Antibody Fv design against a DUF1653 domain-containing protein

A phenylalanine ends the target chain, placing a large aromatic ring in a site made of strands and loops. The target is a DUF1653 domain-containing protein from unclassified Planctomycetota, possibly a single domain of it.

Target sequence: MNDIPIKVRAYSGYRAEERPMGFLLGDREYRVKEVLRSTHEERGGKRVRSFRVLTEEKEVYSLYYAEEEDQWYLETAF

Starting Fv: VH: QVKLVESGGGVVQPGRSLRLSCEASGFTFDDVWDHWVRQAPGKGLEWVAVIRIKTGTIYYADSVKGRFTISRDNSKNTVFMQMDSLRAEDTAVYYCHRVYDDDDKLFDYWGQGTLVTVSS VL: DIQMTQSPSTLSASVGDRVTITCRASQFIFNYLAWYQQKPGKAPKLLIYKASKLSSGVPSRFSGSGSETHFTLTISSLQPDDVATYYCQESLIFPLTFGQGTKVEIK

Backbone model:
Amino acid sequence: MNDIPIKVRAYSGYRAEERPMGFLLGDREYRVKEVLRSTHEERGGKRVRSFRVLTEEKEVYSLYYAEEEDQWYLETAF
Amino acid sequence: QVKLVESGGGVVQPGRSLRLSCEASGFTFDDVWDHWVRQAPGKGLEWVAVIRIKTGTIYYADSVKGRFTISRDNSKNTVFMQMDSLRAEDTAVYYCHRVYDDDDKLFDYWGQGTLVTVSS
Amino acid sequence: DIQMTQSPSTLSASVGDRVTITCRASQFIFNYLAWYQQKPGKAPKLLIYKASKLSSGVPSRFSGSGSETHFTLTISSLQPDDVATYYCQESLIFPLTFGQGTKVEIK
Repeated sequence: MNDIPIKVRAYSGYRAEERPMGFLLGDREYRVKEVLRSTHEERGGKRVRSFRVLTEEKEVYSLYYAEEEDQWYLETAF
Repeated sequence: QVKLVESGGGVVQPGRSLRLSCEASGFTFDDVWDHWVRQAPGKGLEWVAVIRIKTGTIYYADSVKGRFTISRDNSKNTVFMQMDSLRAEDTAVYYCHRVYDDDDKLFDYWGQGTLVTVSS
Repeated sequence: DIQMTQSPSTLSASVGDRVTITCRASQFIFNYLAWYQQKPGKAPKLLIYKASKLSSGVPSRFSGSGSETHFTLTISSLQPDDVATYYCQESLIFPLTFGQGTKVEIK
């Protein structure tokens, strides 16, 4: 798996769907301006919540939360 | 010996369908990405679609979304791309491209390509 | 979607020359950048991945550098076998995007 573990500040977490508000990647902090898409998915039988986000810097990233691992990832291809 | 072979290309009229196949032999990696990449005559490379073999995760280029469907037959080690509502701008050589990252090294494999021509 | 801008479009050089091709991303892609070589009538071949890692069997005269948004492919001493079209590709976010290509020729 090529995906990068990240630290995410998420708004949560009673009945409301958890959503990312910011994340740290390397030494650079990003603030999420808008969630462009979010989905509940199964990947290889494991539950994930996927997010396509637009940052305040106007950059687009794909993040996901792996529910069984309790871990956020930046999705990458290779 | 690892090999990818595309098939299913041909000449069709606009609005018709074709189904491409990519058969993989000589490897059974469980966590690979199988891409379709196309190249119109005299033009550059264009990424089209991908499936992650282990999880079934799929992405498409906007230019084909809603018209093309990628799928996999696990029992045959084959990836398919169903191409519906074909247009002249879909004319290209279609390559399958497999990528495997084992943390230390990246392996990439390409088929020979199959030509799709959409014209009246 | 990330846009990849590659330059120059065409490059002519002599055998033995140092050749540099550049690729610019429309946003940060860190080191998620690959370089491919394609000869006429053939499938592409991976040269460089993760911006600077040389793929197996690729001659050491090829090198990649850069990070974030600006990347280069360098051929330290151009050989006749290097006549080809070269493409960069970001590998960070689907849909993936190729640069437009650079055709390298010998004078």

All structures and binding effects here are computed estimates that await experimental testing. Binder residues are marked HC (heavy chain) or LC (light chain), and unmarked residues are the target's. Numbering is sequential along each chain and follows no antibody scheme.

At the start, HC CDR3 and LC CDR1 and CDR3 gather around Phe78, while HC CDR2 reaches Asp3, Arg43 and Glu75. Each mutant is made from, and compared with, the best design so far, called the baseline.

1. LC p.Ser91Phe/p.Phe94Asp replaces a serine hydrogen-bonded to the backbone of Ala77 and Phe78, and a ring resting on Ala77. The predicted loss is large. No reliable pose emerges; crowding near Phe78 or a charge beside nonpolar Ala77 could be responsible.

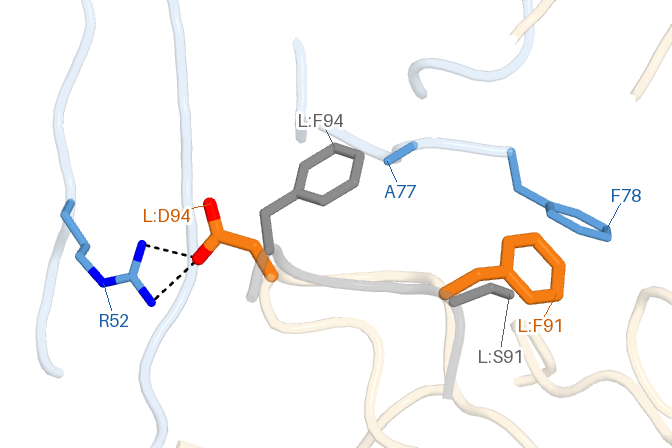
LC p.Ser91Phe/p.Phe94Asp, with old side chains gray, new ones orange, and target Arg52, Ala77 and Phe78 blue. In every panel, a dashed line is a polar contact in that particular model; the text goes by what most predictions agree on, which may be fewer bonds.

2. HC p.Tyr59Lys with LC p.Leu92Lys changes a tyrosine hydrogen-bonded to Glu75 and a leucine lying against Tyr61. This mutant scores far below the baseline and cannot be placed with confidence. Although lysine could pair with Glu75, it may be a poor substitute for aromatic or aliphatic packing.

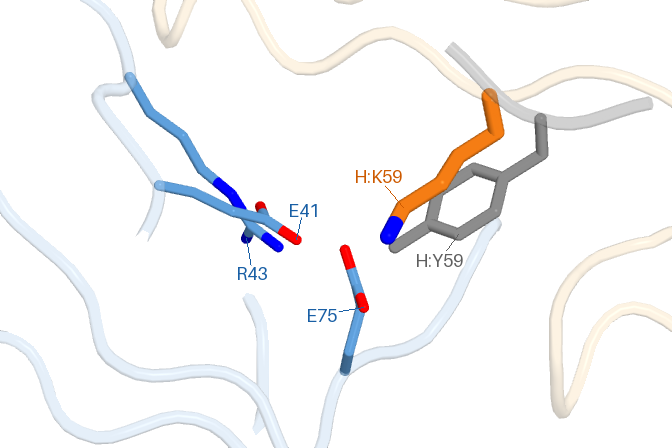
HC p.Tyr59Lys beside target Glu41, Arg43 and Glu75.

3. HC p.Asp101Ile with LC p.Leu92Ile alters residues touching Asn2 and Tyr61, respectively. Predicted binding is essentially unchanged, and the baseline stays. The isoleucines keep those partners, HC Ile101 also reaches Phe78, and the LC Phe28 backbone bonds to Tyr61, all without evident benefit.

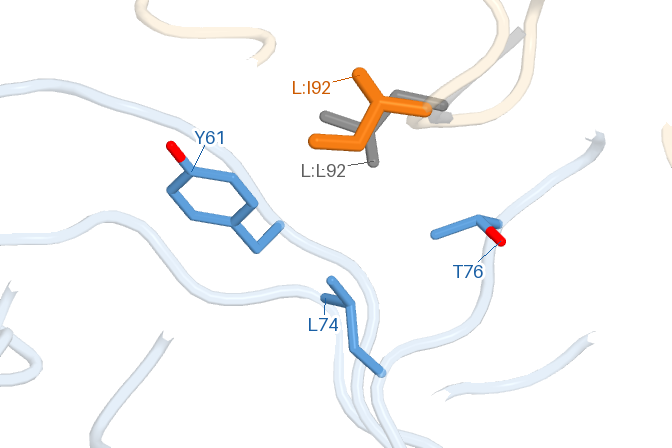
LC p.Leu92Ile with target Tyr61, Leu74 and Thr76.

4. HC p.Asp31Tyr/p.Thr57Val accompanies LC p.Gln27Ile/p.Tyr32Pro. HC Asp31 has no steady partner, HC Thr57 grazes Arg43, LC Gln27 meets Glu59 and Val60, and LC Tyr32 covers Ile4, Thr76 and Phe78. Predicted binding is far weaker, with no dependable pose. Proline removes a well-packed ring and may distort the loop, though the other changes could contribute.

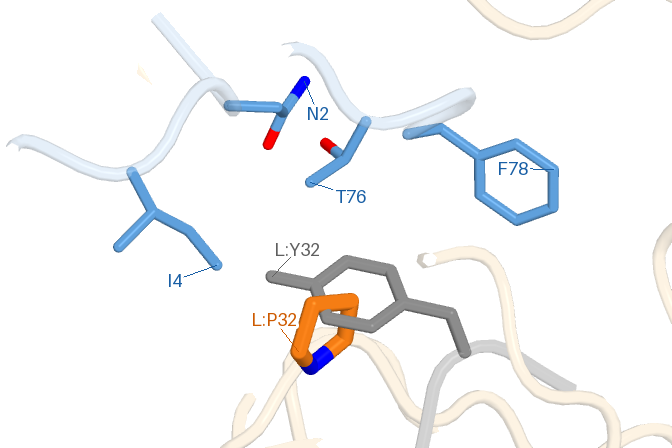
LC p.Tyr32Pro among target Asn2, Ile4, Thr76 and Phe78.

5. HC p.Gly56Asn with LC p.Phe94Trp changes a glycine lacking stable contacts and the ring on Ala77. The result is a predicted gain, and this mutant becomes the baseline. LC Trp94 keeps Ala77 and a backbone hydrogen bond to target Arg52 while extending to Glu75. HC Asn56 finds no partner, so the broader ring is the likelier cause, though it is not tested alone.

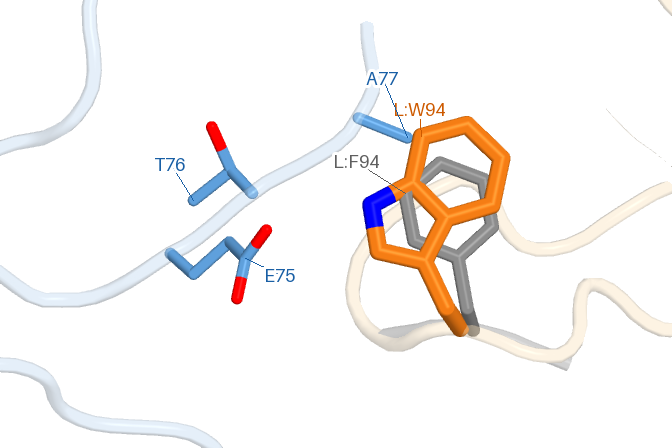
LC p.Phe94Trp with target Glu75, Thr76 and Ala77.

6. HC p.Thr55Gly with LC p.Ser91Ala trims a threonine against Arg43 and Gly44, and the serine bonded to Ala77 and Phe78. Predicted binding is stronger, and both changes carry forward. LC Ala91 nestles against Ala77 and Phe78, retaining the backbone bond to Ala77, while HC Gly55 only brushes Glu41 and Arg43. The binder shifts, bringing HC Trp33 onto Glu75 and Thr76 as HC Tyr59 leaves Arg43 and Glu75. Smaller side chains may permit this new seating.

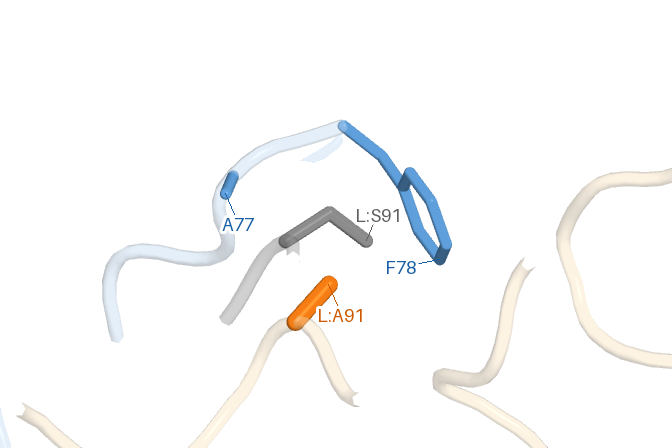
LC p.Ser91Ala next to target Ala77 and Phe78.

7. HC p.Gly55Arg/p.Thr57Ser/p.Asp101Asn comes with LC p.Trp94Tyr. HC Gly55 skims Glu41 and Arg43, HC Thr57 bonds to Arg43 and Glu75, HC Asp101 bonds to Met1 and Asn2, and LC Trp94 now spans Val60, Tyr61, Ser62 and Ala77. The mutant scores far below the baseline. HC Arg55 pairs with Asp3 but sits near like-charged Arg43, the hydrogen bonds at HC 57 and HC 101 vanish, and LC Tyr94 packs only against Ala77. The pose moves and HC Trp33 loses Glu75 and Thr76, suggesting that the previous seating matters.

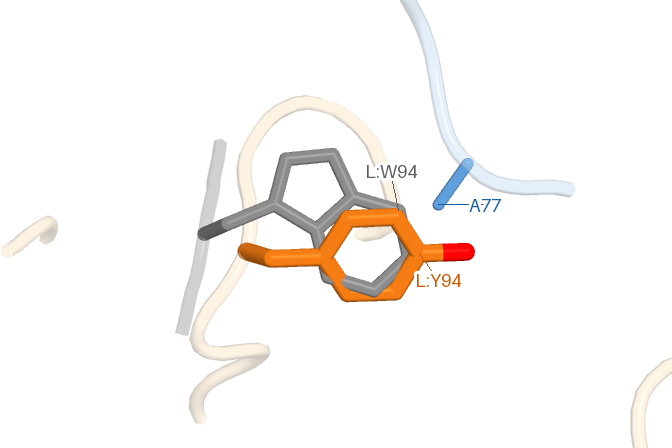
LC p.Trp94Tyr near target Ala77, with the old binder overlaid on the new pose.

8. HC p.Val32Tyr/p.Asp108Ser joins LC p.Phe30Tyr/p.Asn31Asp. Neither HC residue has a steady contact; LC Phe30 lies on Leu25 and Arg28, and LC Asn31 grazes Phe78. This mutant scores above the baseline and replaces it. LC Tyr30 preserves the packing and adds hydrogen bonds to the Leu25 backbone and target Tyr30. The other changed residues gain no contacts, making the new hydroxyl a plausible but unproven explanation.

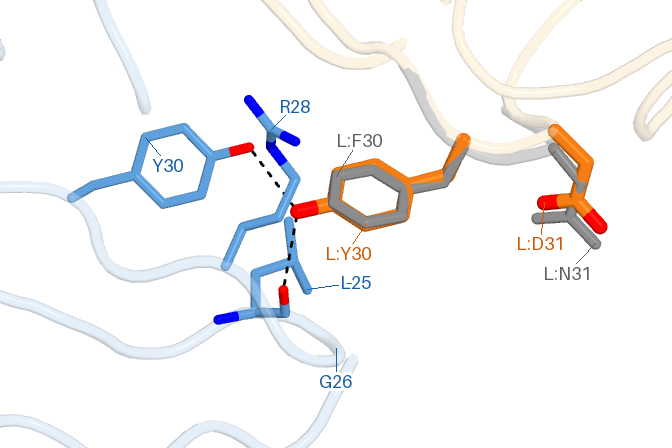
LC p.Phe30Tyr/p.Asn31Asp with target Leu25, Gly26, Arg28 and Tyr30.

9. HC p.Gly55Asp/p.Tyr59Lys changes the glycine skimming Glu41, Glu42 and Arg43, and a tyrosine now against target Arg52 and hydrogen-bonded to Ser62. A large predicted loss follows, with no trustworthy pose. Repulsion may contribute, since aspartate would approach the glutamates and lysine would approach target Arg52.

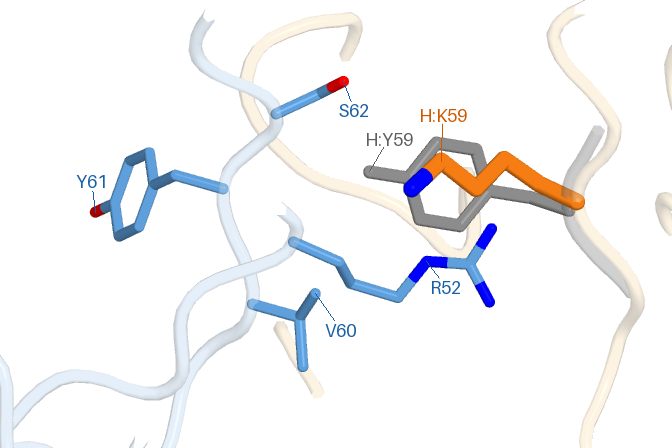
HC p.Tyr59Lys overlaid on the earlier pose, with target Arg52, Val60, Tyr61 and Ser62.

10. HC p.Asp101Asn is combined with LC p.Tyr30Phe/p.Ile93Pro/p.Trp94Tyr. HC Asp101 lightly touches Met1 and Asn2, LC Tyr30 bonds to Leu25 and target Tyr30, LC Ile93 meets Glu59 and Tyr61, and LC Trp94 covers Val60 to Ser62 and Ala77. Predicted binding is weaker. HC Asn101 bonds to Asn2, but LC Phe30 lacks the hydroxyl bonds, and in a shifted pose LC Pro93 lies along Glu75 to Ala77 while LC Tyr94 makes only backbone bonds. Lost packing by LC Trp94 and HC Trp33 may outweigh the new contacts.

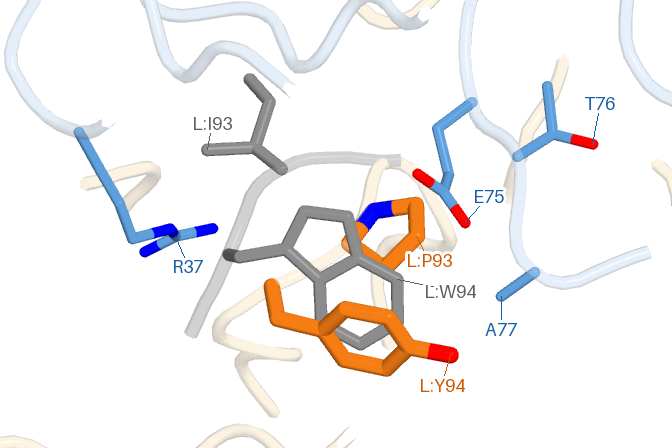
LC p.Ile93Pro/p.Trp94Tyr with target Arg37, Glu75, Thr76 and Ala77, the old binder overlaid on the new pose.

11. LC p.Lys50Trp/p.Leu96Phe enlarges residues touching Phe78 and Ala77, respectively. Predicted binding is far weaker, and the binder's placement is uncertain. The space around the target's terminus may be too tight for one or both rings.

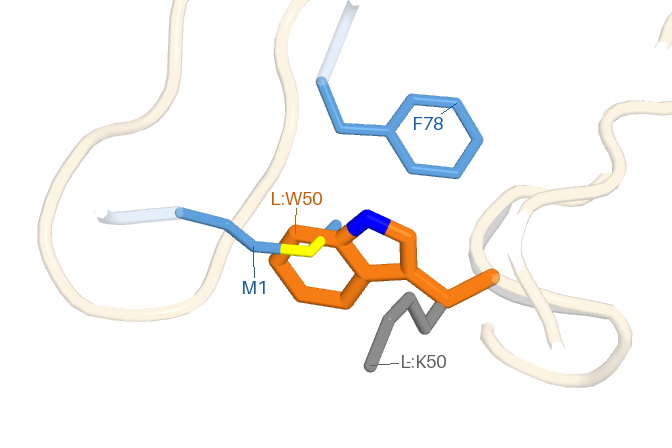
LC p.Lys50Trp overlaid on the earlier pose, with target Met1 and Phe78.

12. HC p.Tyr59His/p.Asp101Asn comes with LC p.Tyr32Thr/p.Ile93Pro. In order, the old residues touch target Arg52 and Ser62; Met1 and Asn2, faintly; Ile4, Thr76 and Phe78; and Glu59 and Tyr61. The predicted loss is large. The pose shifts, HC His59 has no steady partner, LC Thr32 keeps only Thr76, and LC Pro93 again meets Glu75 to Ala77. HC Asn101 engages Met1, Asn2 and Phe78, apparently too little to offset the missing aromatic packing.

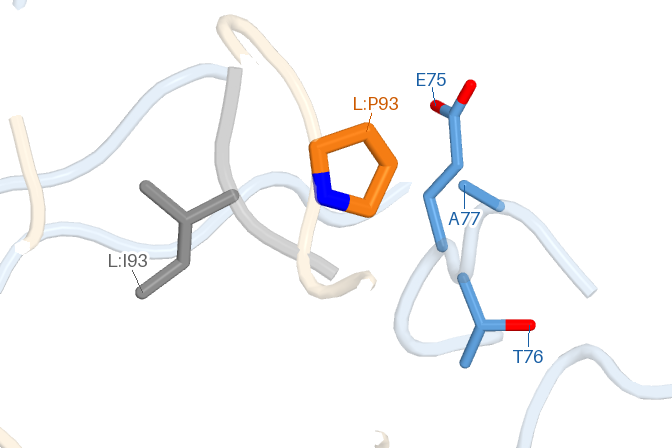
LC p.Ile93Pro with target Glu75, Thr76 and Ala77, the old binder overlaid on the new pose.

13. LC p.Ala91Ser/p.Trp94Gln replaces the alanine against Ala77 and Phe78 and the tryptophan across Val60 to Ser62 and Ala77. The mutant scores far below the baseline and yields no reliable pose. LC Ser91 supports a defined pose in earlier designs, so suspicion falls more on the loss of the indole ring.

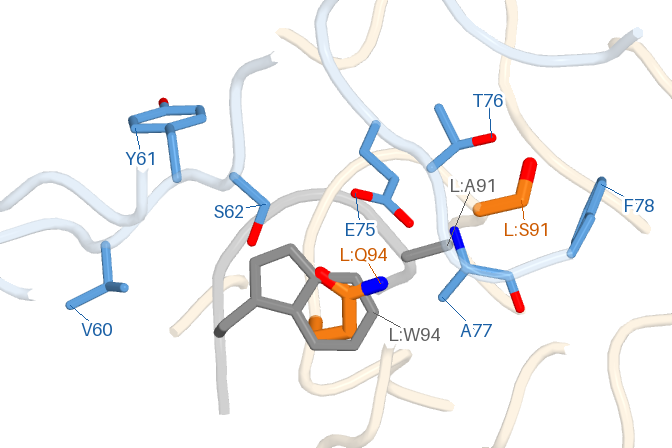
LC p.Ala91Ser/p.Trp94Gln with target Val60 to Ser62 and Glu75 to Phe78.

14. HC p.Gly55Leu/p.Val99Leu accompanies LC p.Tyr30Gly/p.Ile93Leu. HC Gly55 skims Glu41 to Arg43, HC Val99 grazes Ala77, LC Tyr30 engages Leu25, Arg28 and target Tyr30, and LC Ile93 meets Glu59 and Tyr61. The outcome is a predicted loss. HC Leu55 reaches Val48, Tyr64 and Glu75, and the other new leucines keep the old contacts, but LC Gly30 holds nothing. Removing that tyrosine probably costs more than the new packing returns.

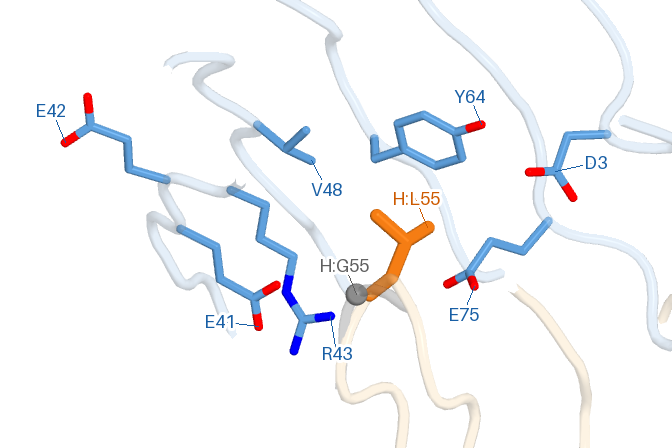
HC p.Gly55Leu among target Glu41 to Arg43, Val48, Tyr64 and Glu75.

15. HC p.Arg52Lys/p.Leu106Ile changes an arginine salt-bridged to Asp3 and Glu75, close to Arg43, and a leucine on Phe78. The mutant scores about level with the baseline and is not kept. HC Lys52 retains Glu75 and HC Ile106 retains Phe78, suggesting that the Asp3 bridge is dispensable.

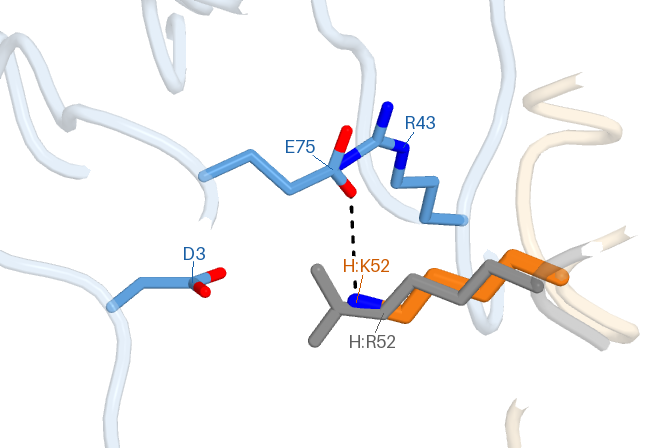
HC p.Arg52Lys with target Asp3, Arg43 and Glu75.

16. HC p.Arg52Thr/p.Leu106Val shortens the same partners of Asp3, Glu75 and Phe78. Predicted binding is far weaker. HC Val106 still meets Phe78, but HC Thr52 has no stable contact, the pose shifts, and HC Thr57 loses Glu75. Together with mutant 15, this points to a need for a long, positive side chain reaching Glu75, although the valine may share the blame.

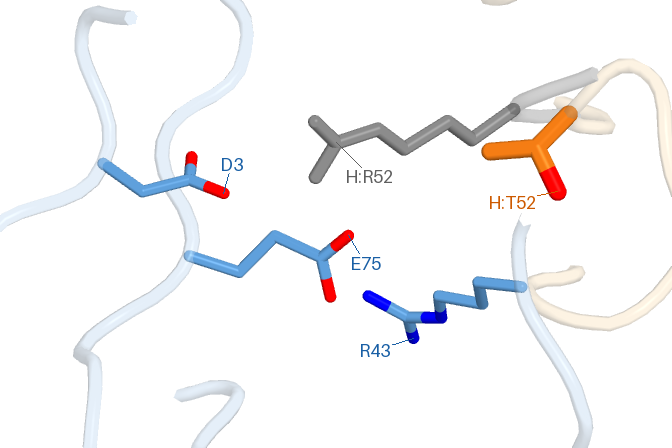
HC p.Arg52Thr with target Asp3, Arg43 and Glu75.

17. LC p.Tyr30Phe/p.Ala91Ser/p.Ile93Val/p.Trp94Tyr alters, in order, contacts with Leu25, Arg28 and target Tyr30; Ala77 and Phe78; Glu59 and Tyr61; and Val60 to Ser62 and Ala77. A large predicted loss results. LC Phe30, LC Ser91 and LC Tyr94 revert to the contacts these positions make at the start, LC Val93 touches Val60, and HC Trp33 leaves Glu75 and Thr76. Individually conservative changes seem together to undo the seating seen since mutant 6.

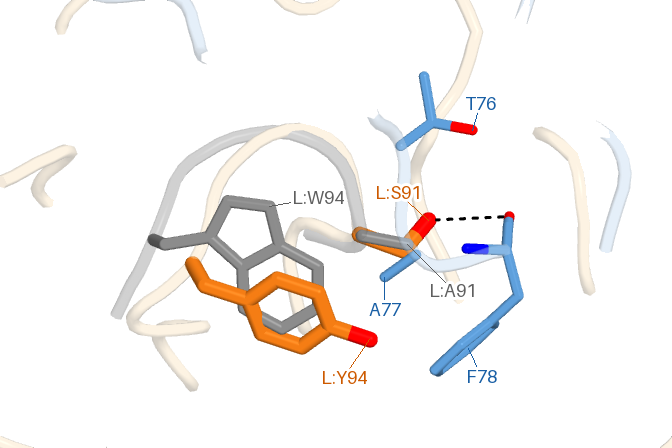
LC p.Ala91Ser/p.Trp94Tyr with target Thr76, Ala77 and Phe78, the old binder overlaid on the new pose.

The best design overall is mutant 8, which scores far above the start and has a confidently predicted interface. It carries HC p.Val32Tyr/p.Thr55Gly/p.Gly56Asn/p.Asp108Ser and LC p.Phe30Tyr/p.Asn31Asp/p.Ser91Ala/p.Phe94Trp.

Final Fv: VH: QVKLVESGGGVVQPGRSLRLSCEASGFTFDDYWDHWVRQAPGKGLEWVAVIRIKGNTIYYADSVKGRFTISRDNSKNTVFMQMDSLRAEDTAVYYCHRVYDDDDKLFSYWGQGTLVTVSS VL: DIQMTQSPSTLSASVGDRVTITCRASQFIYDYLAWYQQKPGKAPKLLIYKASKLSSGVPSRFSGSGSETHFTLTISSLQPDDVATYYCQEALIWPLTFGQGTKVEIK

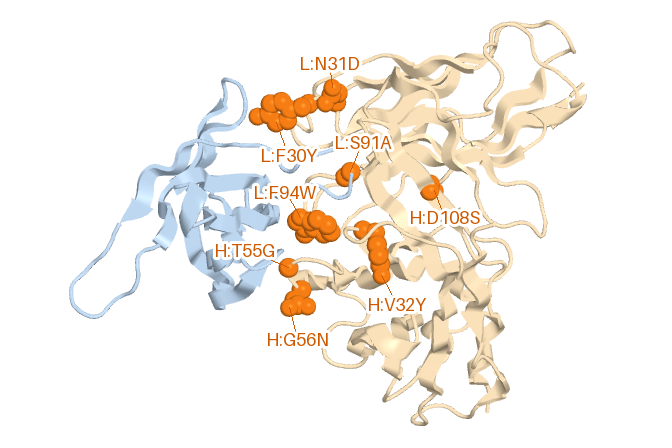
The final complex, with the target pale blue, the binder pale orange, and side chains that differ from the start as orange spheres.

Every mutant combines changes, so preferences at single positions remain inferences. The predictions favor a snug enclosure of Ala77 and Phe78, with a small alanine at LC 91, an aromatic ring at LC 32, and aliphatic side chains at LC 96 and HC 106. Along the strand from Glu59 to Ser62, they favor tryptophan at LC 94, aliphatic residues at LC 92 and LC 93, and tyrosine at HC 59. Near Leu25, tyrosine at LC 30 offers both packing and hydrogen bonding. Glu75 appears best served by arginine or lysine at HC 52, supported by HC Trp33 and HC Thr57, with glycine leaving room at HC 55.

The predictions disfavor designs that add bulky rings at LC 50, LC 91 or LC 96, put proline at LC 32 or LC 93, introduce charge at HC 55 or HC 59, remove it at HC 52, or give up LC Trp94, even for tyrosine. Extra contacts alone are a poor guide, and they bring no predicted gain when these core interactions are lost.